# Reading an antibody interface, mutation by mutation

The target is a DUF7352 domain-containing protein from Pseudomonadota.

Target sequence: MRIWKFPLVVTDRQSVLMPAGANLLDVQMQGDECCLWALCDEKAPLSTRHLAMYGTGNPMPDNPGKYVATFQMRGGSLVFHAFESPDLTYTGH

Starting antibody Fv, numbered sequentially along each chain: VH: EVQLVESGGGLVQPGGSLRLSCAASEFNEGKSLPSWVRQAPGKGLEWVSVIWKAIYIYYADSVKGRFTISRDSSKNTLYLQMNSLRAEDTAVYYCARMDIETQKTYWGQGTLVTVSS VL: DIQMTQPPSPLFASVGDRVTITCRASQSVVHNLAWYQQKPGKAPKLLIYKMLLLESGVPSRFSGSGSETEFTLTISSLQPDDFATYYCQQMGEARQTFGQGTKVEIK

The predicted pose of the binder on its target:
Amino acid sequence: MRIWKFPLVVTDRQSVLMPAGANLLDVQMQGDECCLWALCDEKAPLSTRHLAMYGTGNPMPDNPGKYVATFQMRGGSLVFHAFESPDLTYTGH
Amino acid sequence: EVQLVESGGGLVQPGGSLRLSCAASEFNEGKSLPSWVRQAPGKGLEWVSVIWKAIYIYYADSVKGRFTISRDSSKNTLYLQMNSLRAEDTAVYYCARMDIETQKTYWGQGTLVTVSS
Amino acid sequence: DIQMTQPPSPLFASVGDRVTITCRASQSVVHNLAWYQQKPGKAPKLLIYKMLLLESGVPSRFSGSGSETEFTLTISSLQPDDFATYYCQQMGEARQTFGQGTKVEIK
Repeated sequence: MRIWKFPLVVTDRQSVLMPAGANLLDVQMQGDECCLWALCDEKAPLSTRHLAMYGTGNPMPDNPGKYVATFQMRGGSLVFHAFESPDLTYTGH
Repeated sequence: EVQLVESGGGLVQPGGSLRLSCAASEFNEGKSLPSWVRQAPGKGLEWVSVIWKAIYIYYADSVKGRFTISRDSSKNTLYLQMNSLRAEDTAVYYCARMDIETQKTYWGQGTLVTVSS
Repeated sequence: DIQMTQPPSPLFASVGDRVTITCRASQSVVHNLAWYQQKPGKAPKLLIYKMLLLESGVPSRFSGSGSETEFTLTISSLQPDDFATYYCQQMGEARQTFGQGTKVEIK
């Protein structure tokens, strides 16, 4: 088991390829980079994890998934909350 | 900066065999996803095979049962054993490695495999 | 397997044009998408990863955008060096498949 760091984009939804069963620990800005830290089993097969980010005050879905972290940008003027979203079937947008 | 160098390409007859190698300059970590990608003359990029941790191995349907991917982690070397070669296997073969932590892929220069009578 | 589709090809353009190249995935591949530039006789060159992130040394005229299944590479003002073939690649699983490529040719 090791803690790995993954790049994120600050956006509504994204996916990250990582070792299966990884424990998502935190999301923070490291300089200008948005990063996810996860405790990974290096011997596990690869799988995809789904994240969603919400600004403070934005509408939330009924089932936002599991909370991961709250992080700040631009000296605290932008605040986002990262969740591991459930893998829902998309019906188009 | 990662540098990948492919070798072992050449001319081979249908039904023949060839082994490709890919040496990496800097990868000593178990955080890479090595793969082979090919490009037939005038055609697009086609994913061929990938290996994760020596035990999670995947092939494109077009090569399954004929090609074998492997790696020697002590030498930072990726291999592709190609058996029962066909004319449609003619392509430039690229070694590619995705760094799982950065989500970026690094490419070699390619090695040409020609399967012809 | 996730299939990647890139219409149209070829794309004819002139220097200075805003060029938009599209890519569609058969399943959701949210942000696990890369764009490459390839010139004849050369290996693919990474332009954009994670749909939005510009690779080091790539000119800022290149940008990426998209949704869950539909992705776009934009060149804001086409330069002579930009006549090439462009590929999308999904990276949402170990089987990291490619689009067919879109060749940008001089009009």

All structures and effects on binding here are computed, not measured.

## The light chain at target Ser15

Trial 1 is light V30T/G92Y. Val30 rests against target Arg13 and Gln14 and pairs backbones with Ser15, while Gly92 makes a backbone hydrogen bond to target Thr48. Is this a gain-of-affinity pair?

Prediction: yes, affinity improves, and this becomes the running best. Thr30 loses the Arg13 contact but hydrogen-bonds to both backbone and side chain of Ser15. Tyr92 keeps the Thr48 bond and lies against target Ser15, Thr48 and His50. Threonine's hydroxyl and tyrosine's broad ring could each help, but their contributions cannot be separated.

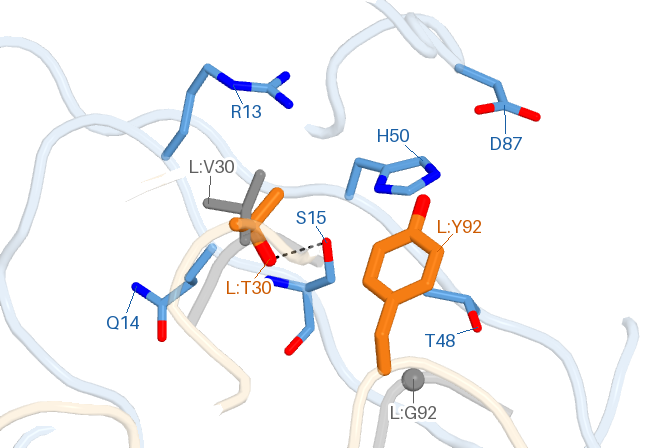
Light V30T/G92Y near target Gln14, Ser15, Thr48 and His50, with old side chains gray, new ones orange and target residues blue. Here and below, any dashes link polar atoms that lie close in one sampled model; the text follows the consensus of the predictions, so the two can differ.

## The heavy chain around target Pro45 and Leu46

Trial 2 is heavy Y56W. Tyr56 touches target Ala44 and Pro45 and bonds to the Lys43 backbone. Is the effect enhancing, neutral or detrimental?

Prediction: neutral, so Tyr56 stays. Tryptophan makes the same contacts, suggesting that the larger ring finds nothing extra to do.

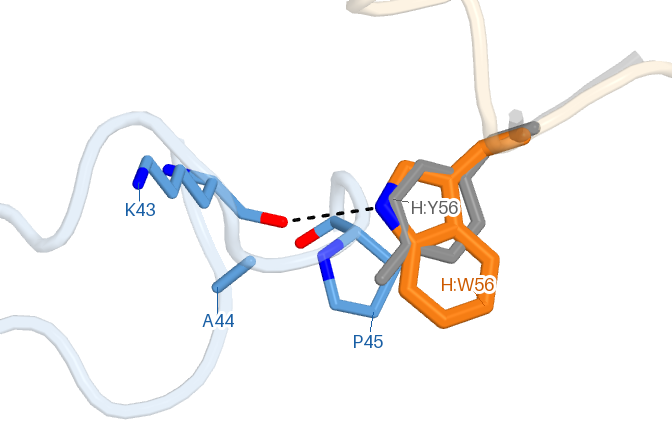
Heavy Y56W beside target Lys43, Ala44 and Pro45.

For trial 3, suppose someone swaps in heavy L33N/I100Q, where Leu33 meets target Leu46 and Ile100 meets target Trp4. Would that be an upgrade for binding?

Prediction: no, a large downgrade, and the pair is dropped. The variant cannot be placed reliably on the target, so its contacts are unknown. Polar amides are plausibly poor partners for these hydrophobic residues.

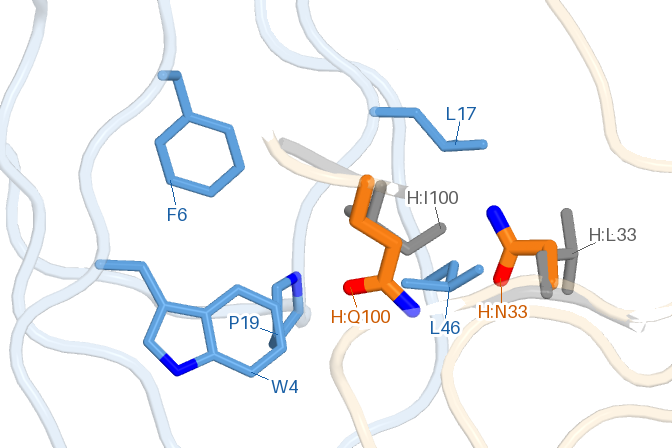
Heavy L33N/I100Q, overlaid on the earlier design's pose, near target Trp4, Leu17 and Leu46.

## Target Trp4 and the light-chain contacts

Trial 4 combines heavy K31P with light Y92K. Lys31 leans on target Trp4, and Tyr92 covers target Ser15, Thr48 and His50. Does affinity rise?

Prediction: no, it falls, and neither mutation is kept. Pro31 still reaches Trp4, but Lys92 holds only Thr48, and heavy Glu101 loses its bond to the target Lys5 backbone. The missing ring or proline's constraint on the loop could be responsible.

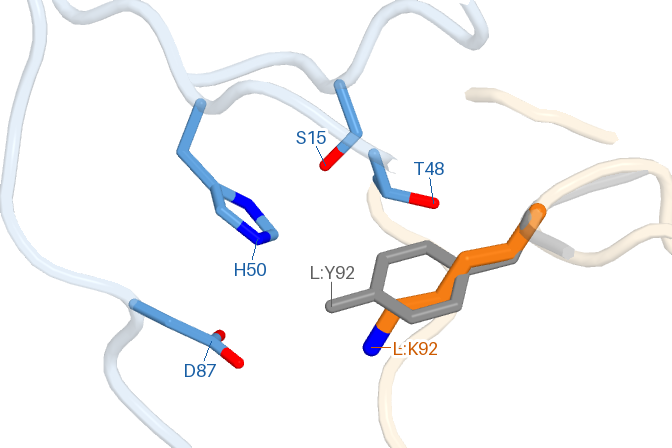
Light Y92K near target Ser15, Thr48 and His50.

Trial 5 pairs heavy K31W, again at target Trp4, with light T30N, where threonine touches target Gln14 and bonds to Ser15. How would you classify it: enhancing, neutral or detrimental?

Prediction: detrimental, so the running best stands. Trp31 finds no new partner. Asn30 bonds to the Ser15 side chain but gives up its backbone, and heavy Glu101 again loses its Lys5 bond. Lost backbone bonds may explain the result, though neither mutation is isolated.

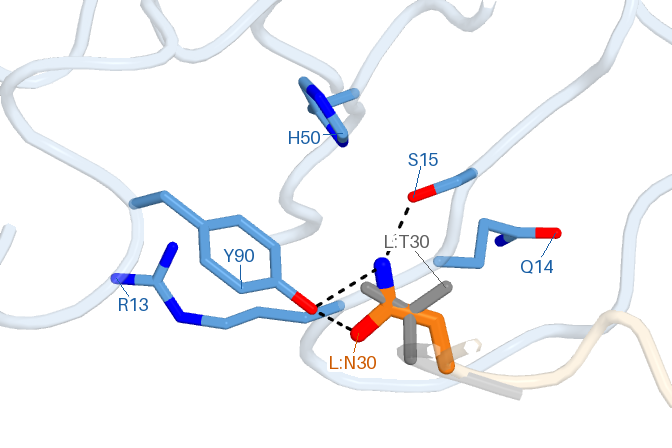
Light T30N beside target Arg13, Gln14 and Ser15.

## The hydrophobic patch and its surroundings

Trial 6 brings in heavy L33G/I100L, replacing the leucine at target Leu46 and the isoleucine at target Trp4. Is that an upgrade?

Prediction: no, a downgrade, and it is discarded. Leu100 spans target Trp4, Leu17 and Leu46, but Gly33 has no lasting contact, and heavy Trp52 lets go of target Trp4, Ala44 and Pro45. Leu33 may both cover Leu46 and brace Trp52.

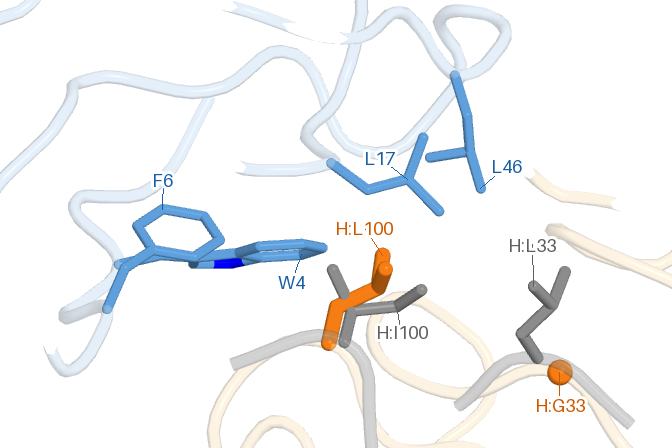
Heavy L33G/I100L among target Trp4, Phe6, Leu17 and Leu46.

Trial 7 joins heavy I100L to light S28D. Ile100 sits on target Trp4, while Ser28 only grazes target Arg13 and Tyr90. Is there a gain in affinity?

Prediction: no, affinity is about unchanged, and neither is adopted. Leu100 again reaches Trp4, Leu17 and Leu46, and Asp28 brushes target Leu88. Leucine thus seems tolerated, which points toward L33G as the trouble in trial 6.

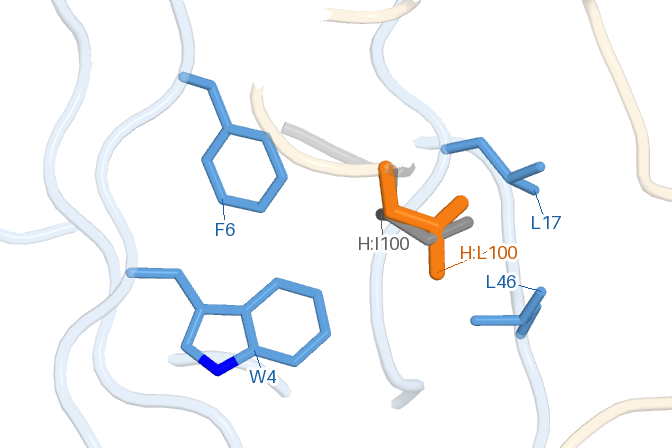
Heavy I100L with target Trp4, Phe6, Leu17 and Leu46.

Trial 8 is light E93D, at a glutamate that scarcely reaches target Leu17 and Thr48. Enhancing, neutral or detrimental?

Prediction: neutral, and Glu93 remains. Aspartate keeps the charge and the same glancing contacts, so little seems to be at stake.

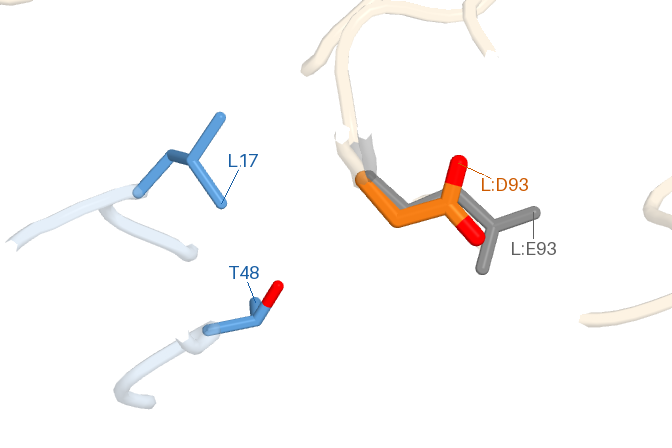
Light E93D near target Leu17 and Thr48.

In trial 9, suppose heavy E29S replaces a glutamate with no consistent target contact. Would binding be upgraded?

Prediction: yes, an upgrade, and Ser29 joins the running best. Serine has no consistent contact either, so the contacts do not explain the gain. An effect on loop shape or local charge is possible.

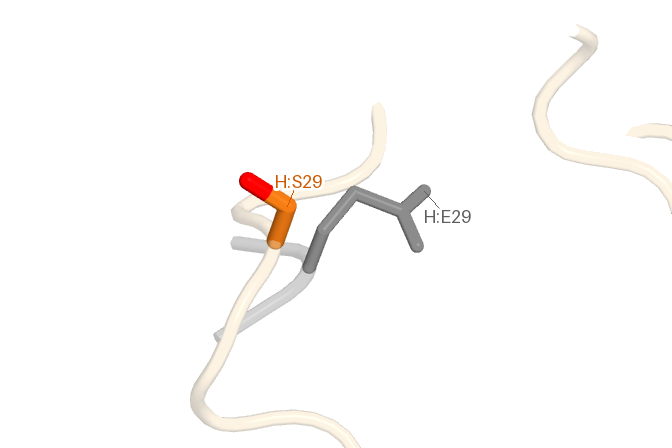
Heavy E29S, with no target residue close enough to draw.

Trial 10 is heavy I100V. In the current running best, Ile100 lies against target Leu17 and Leu46. Is this a gain-of-affinity mutation?

Prediction: yes, affinity improves, and Val100 is carried forward. It touches target Trp4 and Leu46. Heavy Glu101 gains contact with Trp4, and heavy Gln103 reaches target Pro7 and the Leu17 backbone, although heavy Trp52 and Tyr56 lose some contacts. Smaller than isoleucine or leucine but still hydrophobic, valine may let its loop settle more closely.

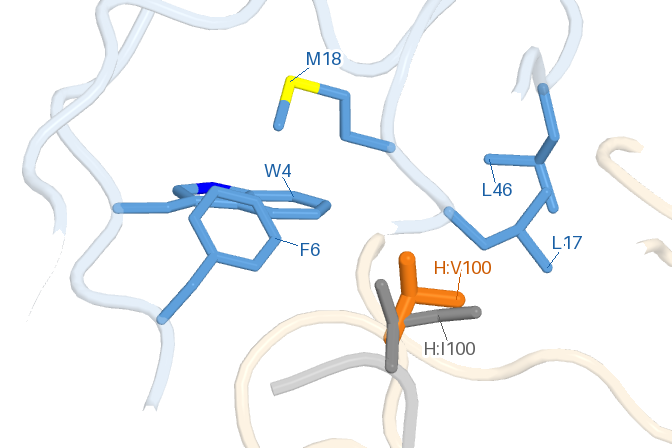
Heavy I100V among target Trp4, Leu17 and Leu46.

Trial 11 is light E93D/A94V. Both original residues skim target Leu17, and Glu93 also skims target Thr48. Does this enhance affinity, leave it alone or harm it?

Prediction: the effect is neutral, and the pair is not kept. Asp93 stays peripheral, while Val94 meets target Leu17 and Leu46. Heavy Trp52 and Tyr56 regain contacts as heavy Val100 and Glu101 leave target Trp4, so gains and losses may cancel.

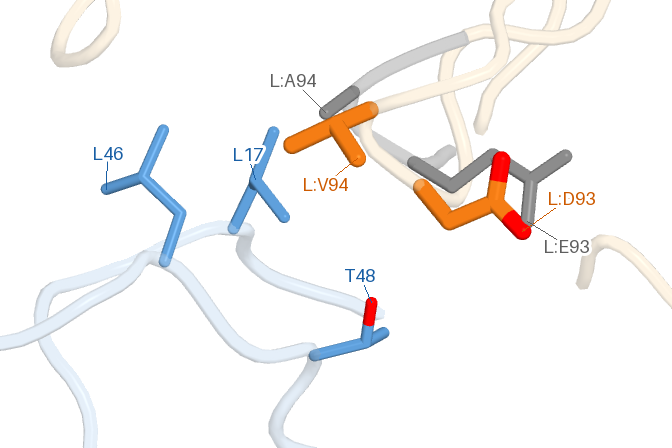
Light E93D/A94V near target Leu17, Leu46 and Thr48.

## Around target Val9 and Ser15

Trial 12 swaps in heavy K31N and light L53R. Lys31 contacts target Trp4, and Leu53 contacts target Val9. Would you call that an upgrade?

Prediction: no, a downgrade, and both are left behind. Asn31 keeps Trp4. Arg53 leaves Val9 for a bond to the target Leu8 backbone and a salt bridge with target Glu33. Such polar contacts compete with water and may not repay the lost hydrophobic packing.

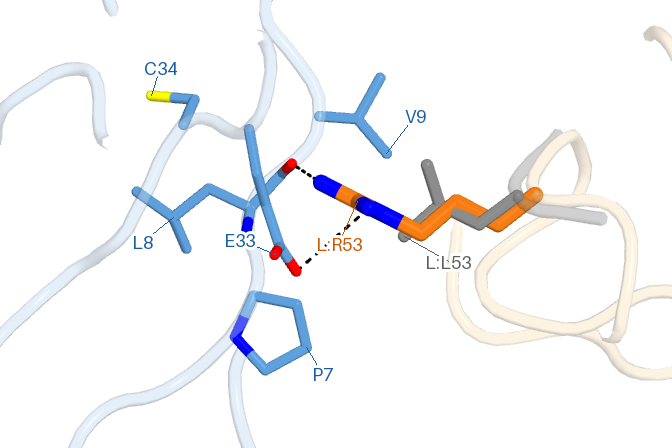
Light L53R near target Leu8, Val9 and Glu33.

Trial 13 repeats heavy K31N at target Trp4, now with light N32T. Asn32 touches target Ser15 and bonds to its backbone. Does affinity improve?

Prediction: no, it is essentially unchanged, and the running best holds. Asn31 still meets Trp4, and Thr32 touches Ser15 without the bond. Since K31N appears tolerable, L53R is the likelier cause of the decline in trial 12.

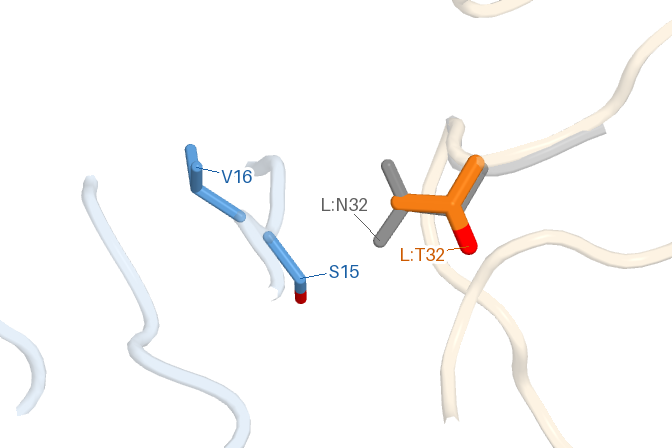
Light N32T beside target Ser15 and Val16.

Trial 14 is light N32T/R95E. Asn32 bonds to target Ser15, whereas Arg95 has no regular target partner. Is the pair enhancing, neutral or detrimental?

Prediction: enhancing, and both enter the running best. Thr32 again touches Ser15, and Glu95 remains without a partner. Nearby, light Thr30 pairs backbones with Ser15, and light His31 gains target Gln14. Comparison with trial 13 suggests an indirect benefit from R95E, but it is not tested alone.

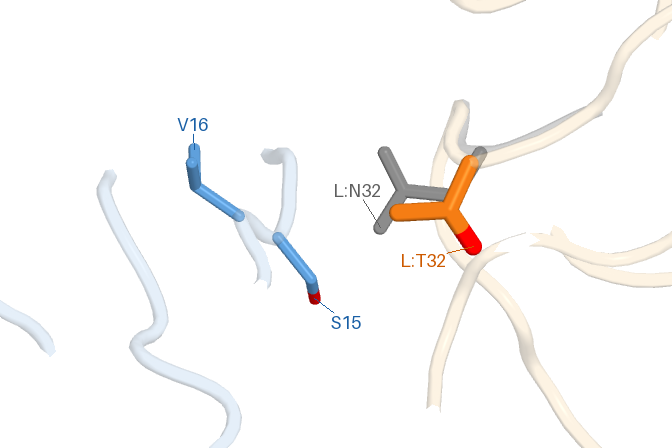
Light N32T with target Ser15 and Val16.

## The heavy chain at target Pro45 and Lys5

For trial 15, take heavy Y56A, where the tyrosine now rests only on target Pro45. Would the swap upgrade binding?

Prediction: no, it is a large downgrade, so Tyr56 stays. Ala56 makes no sustained contact, and heavy Ile55 takes up target Lys43, Ala44 and Pro45 without making up the loss. Given that tryptophan is tolerated, this site probably needs a broad side chain, such as a ring that can stack on proline.

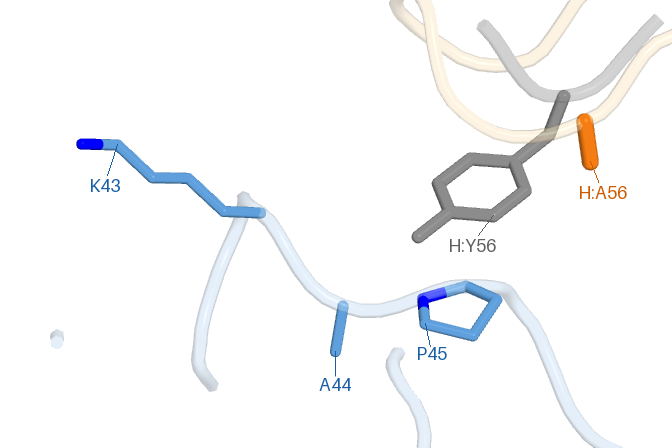
Heavy Y56A near target Lys43, Ala44 and Pro45.

Trial 16 is heavy E101W. Glu101 lies along target Trp4 and Lys5 and bonds to the Lys5 backbone. Is this a gain-of-affinity mutation?

Prediction: no, affinity drops sharply, and Glu101 is retained. Trp101 touches only Trp4. Its bulky indole cannot accept a hydrogen bond as a carboxylate does, which likely costs the hold on Lys5.

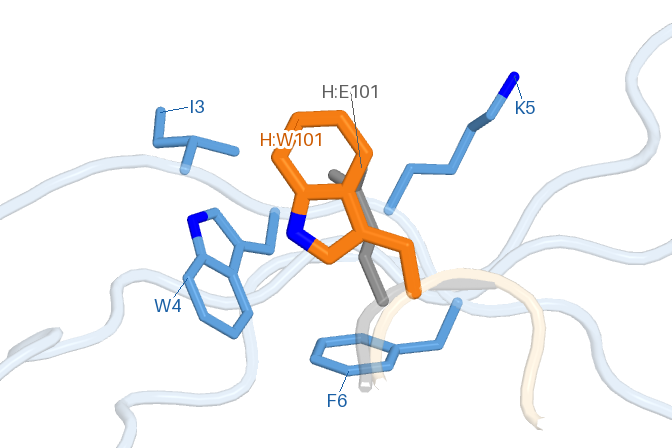
Heavy E101W beside target Ile3, Trp4, Lys5 and Phe6.

## The whole interface

The overall best design comes from trial 14 and is predicted to bind far better than the start. It carries heavy E29S/I100V and light V30T/N32T/G92Y/R95E.

Final sequence: VH: EVQLVESGGGLVQPGGSLRLSCAASEFNSGKSLPSWVRQAPGKGLEWVSVIWKAIYIYYADSVKGRFTISRDSSKNTLYLQMNSLRAEDTAVYYCARMDVETQKTYWGQGTLVTVSS VL: DIQMTQPPSPLFASVGDRVTITCRASQSVTHTLAWYQQKPGKAPKLLIYKMLLLESGVPSRFSGSGSETEFTLTISSLQPDDFATYYCQQMYEAEQTFGQGTKVEIK

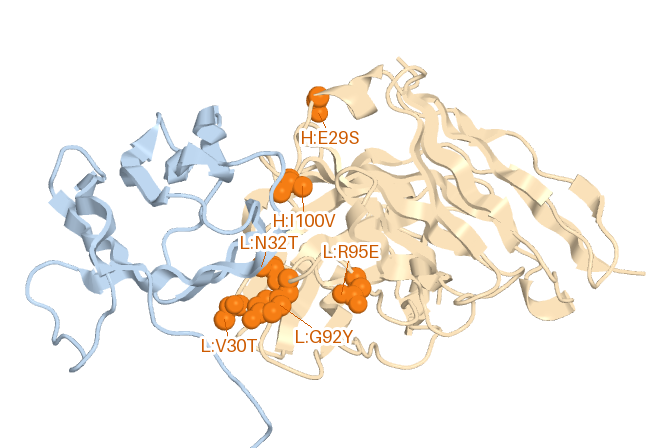
The final complex, with the target pale blue, the binder pale orange and side chains that differ from the start as orange spheres.

What does this target want? On the heavy chain, the predictions favor hydrophobic cover for target Trp4 and Leu46, with leucine at 33 and compact valine at 100. They also favor an aromatic ring at 56 against target Pro45, and glutamate at 101 for the target Lys5 backbone.

On the light chain, where the evidence comes from paired mutations, they favor threonine at 30 bonding to target Ser15, tyrosine at 92 across target Thr48 and His50, and leucine at 53 on target Val9. Heavy Ser29 and the light Thr32/Glu95 pair are also preferred, for less evident reasons.

The changes predicted to be worth avoiding are making the hydrophobic contacts polar, stripping heavy 33 or 56 to a tiny side chain, and trading the backbone hydrogen bond at heavy 101 for bulk.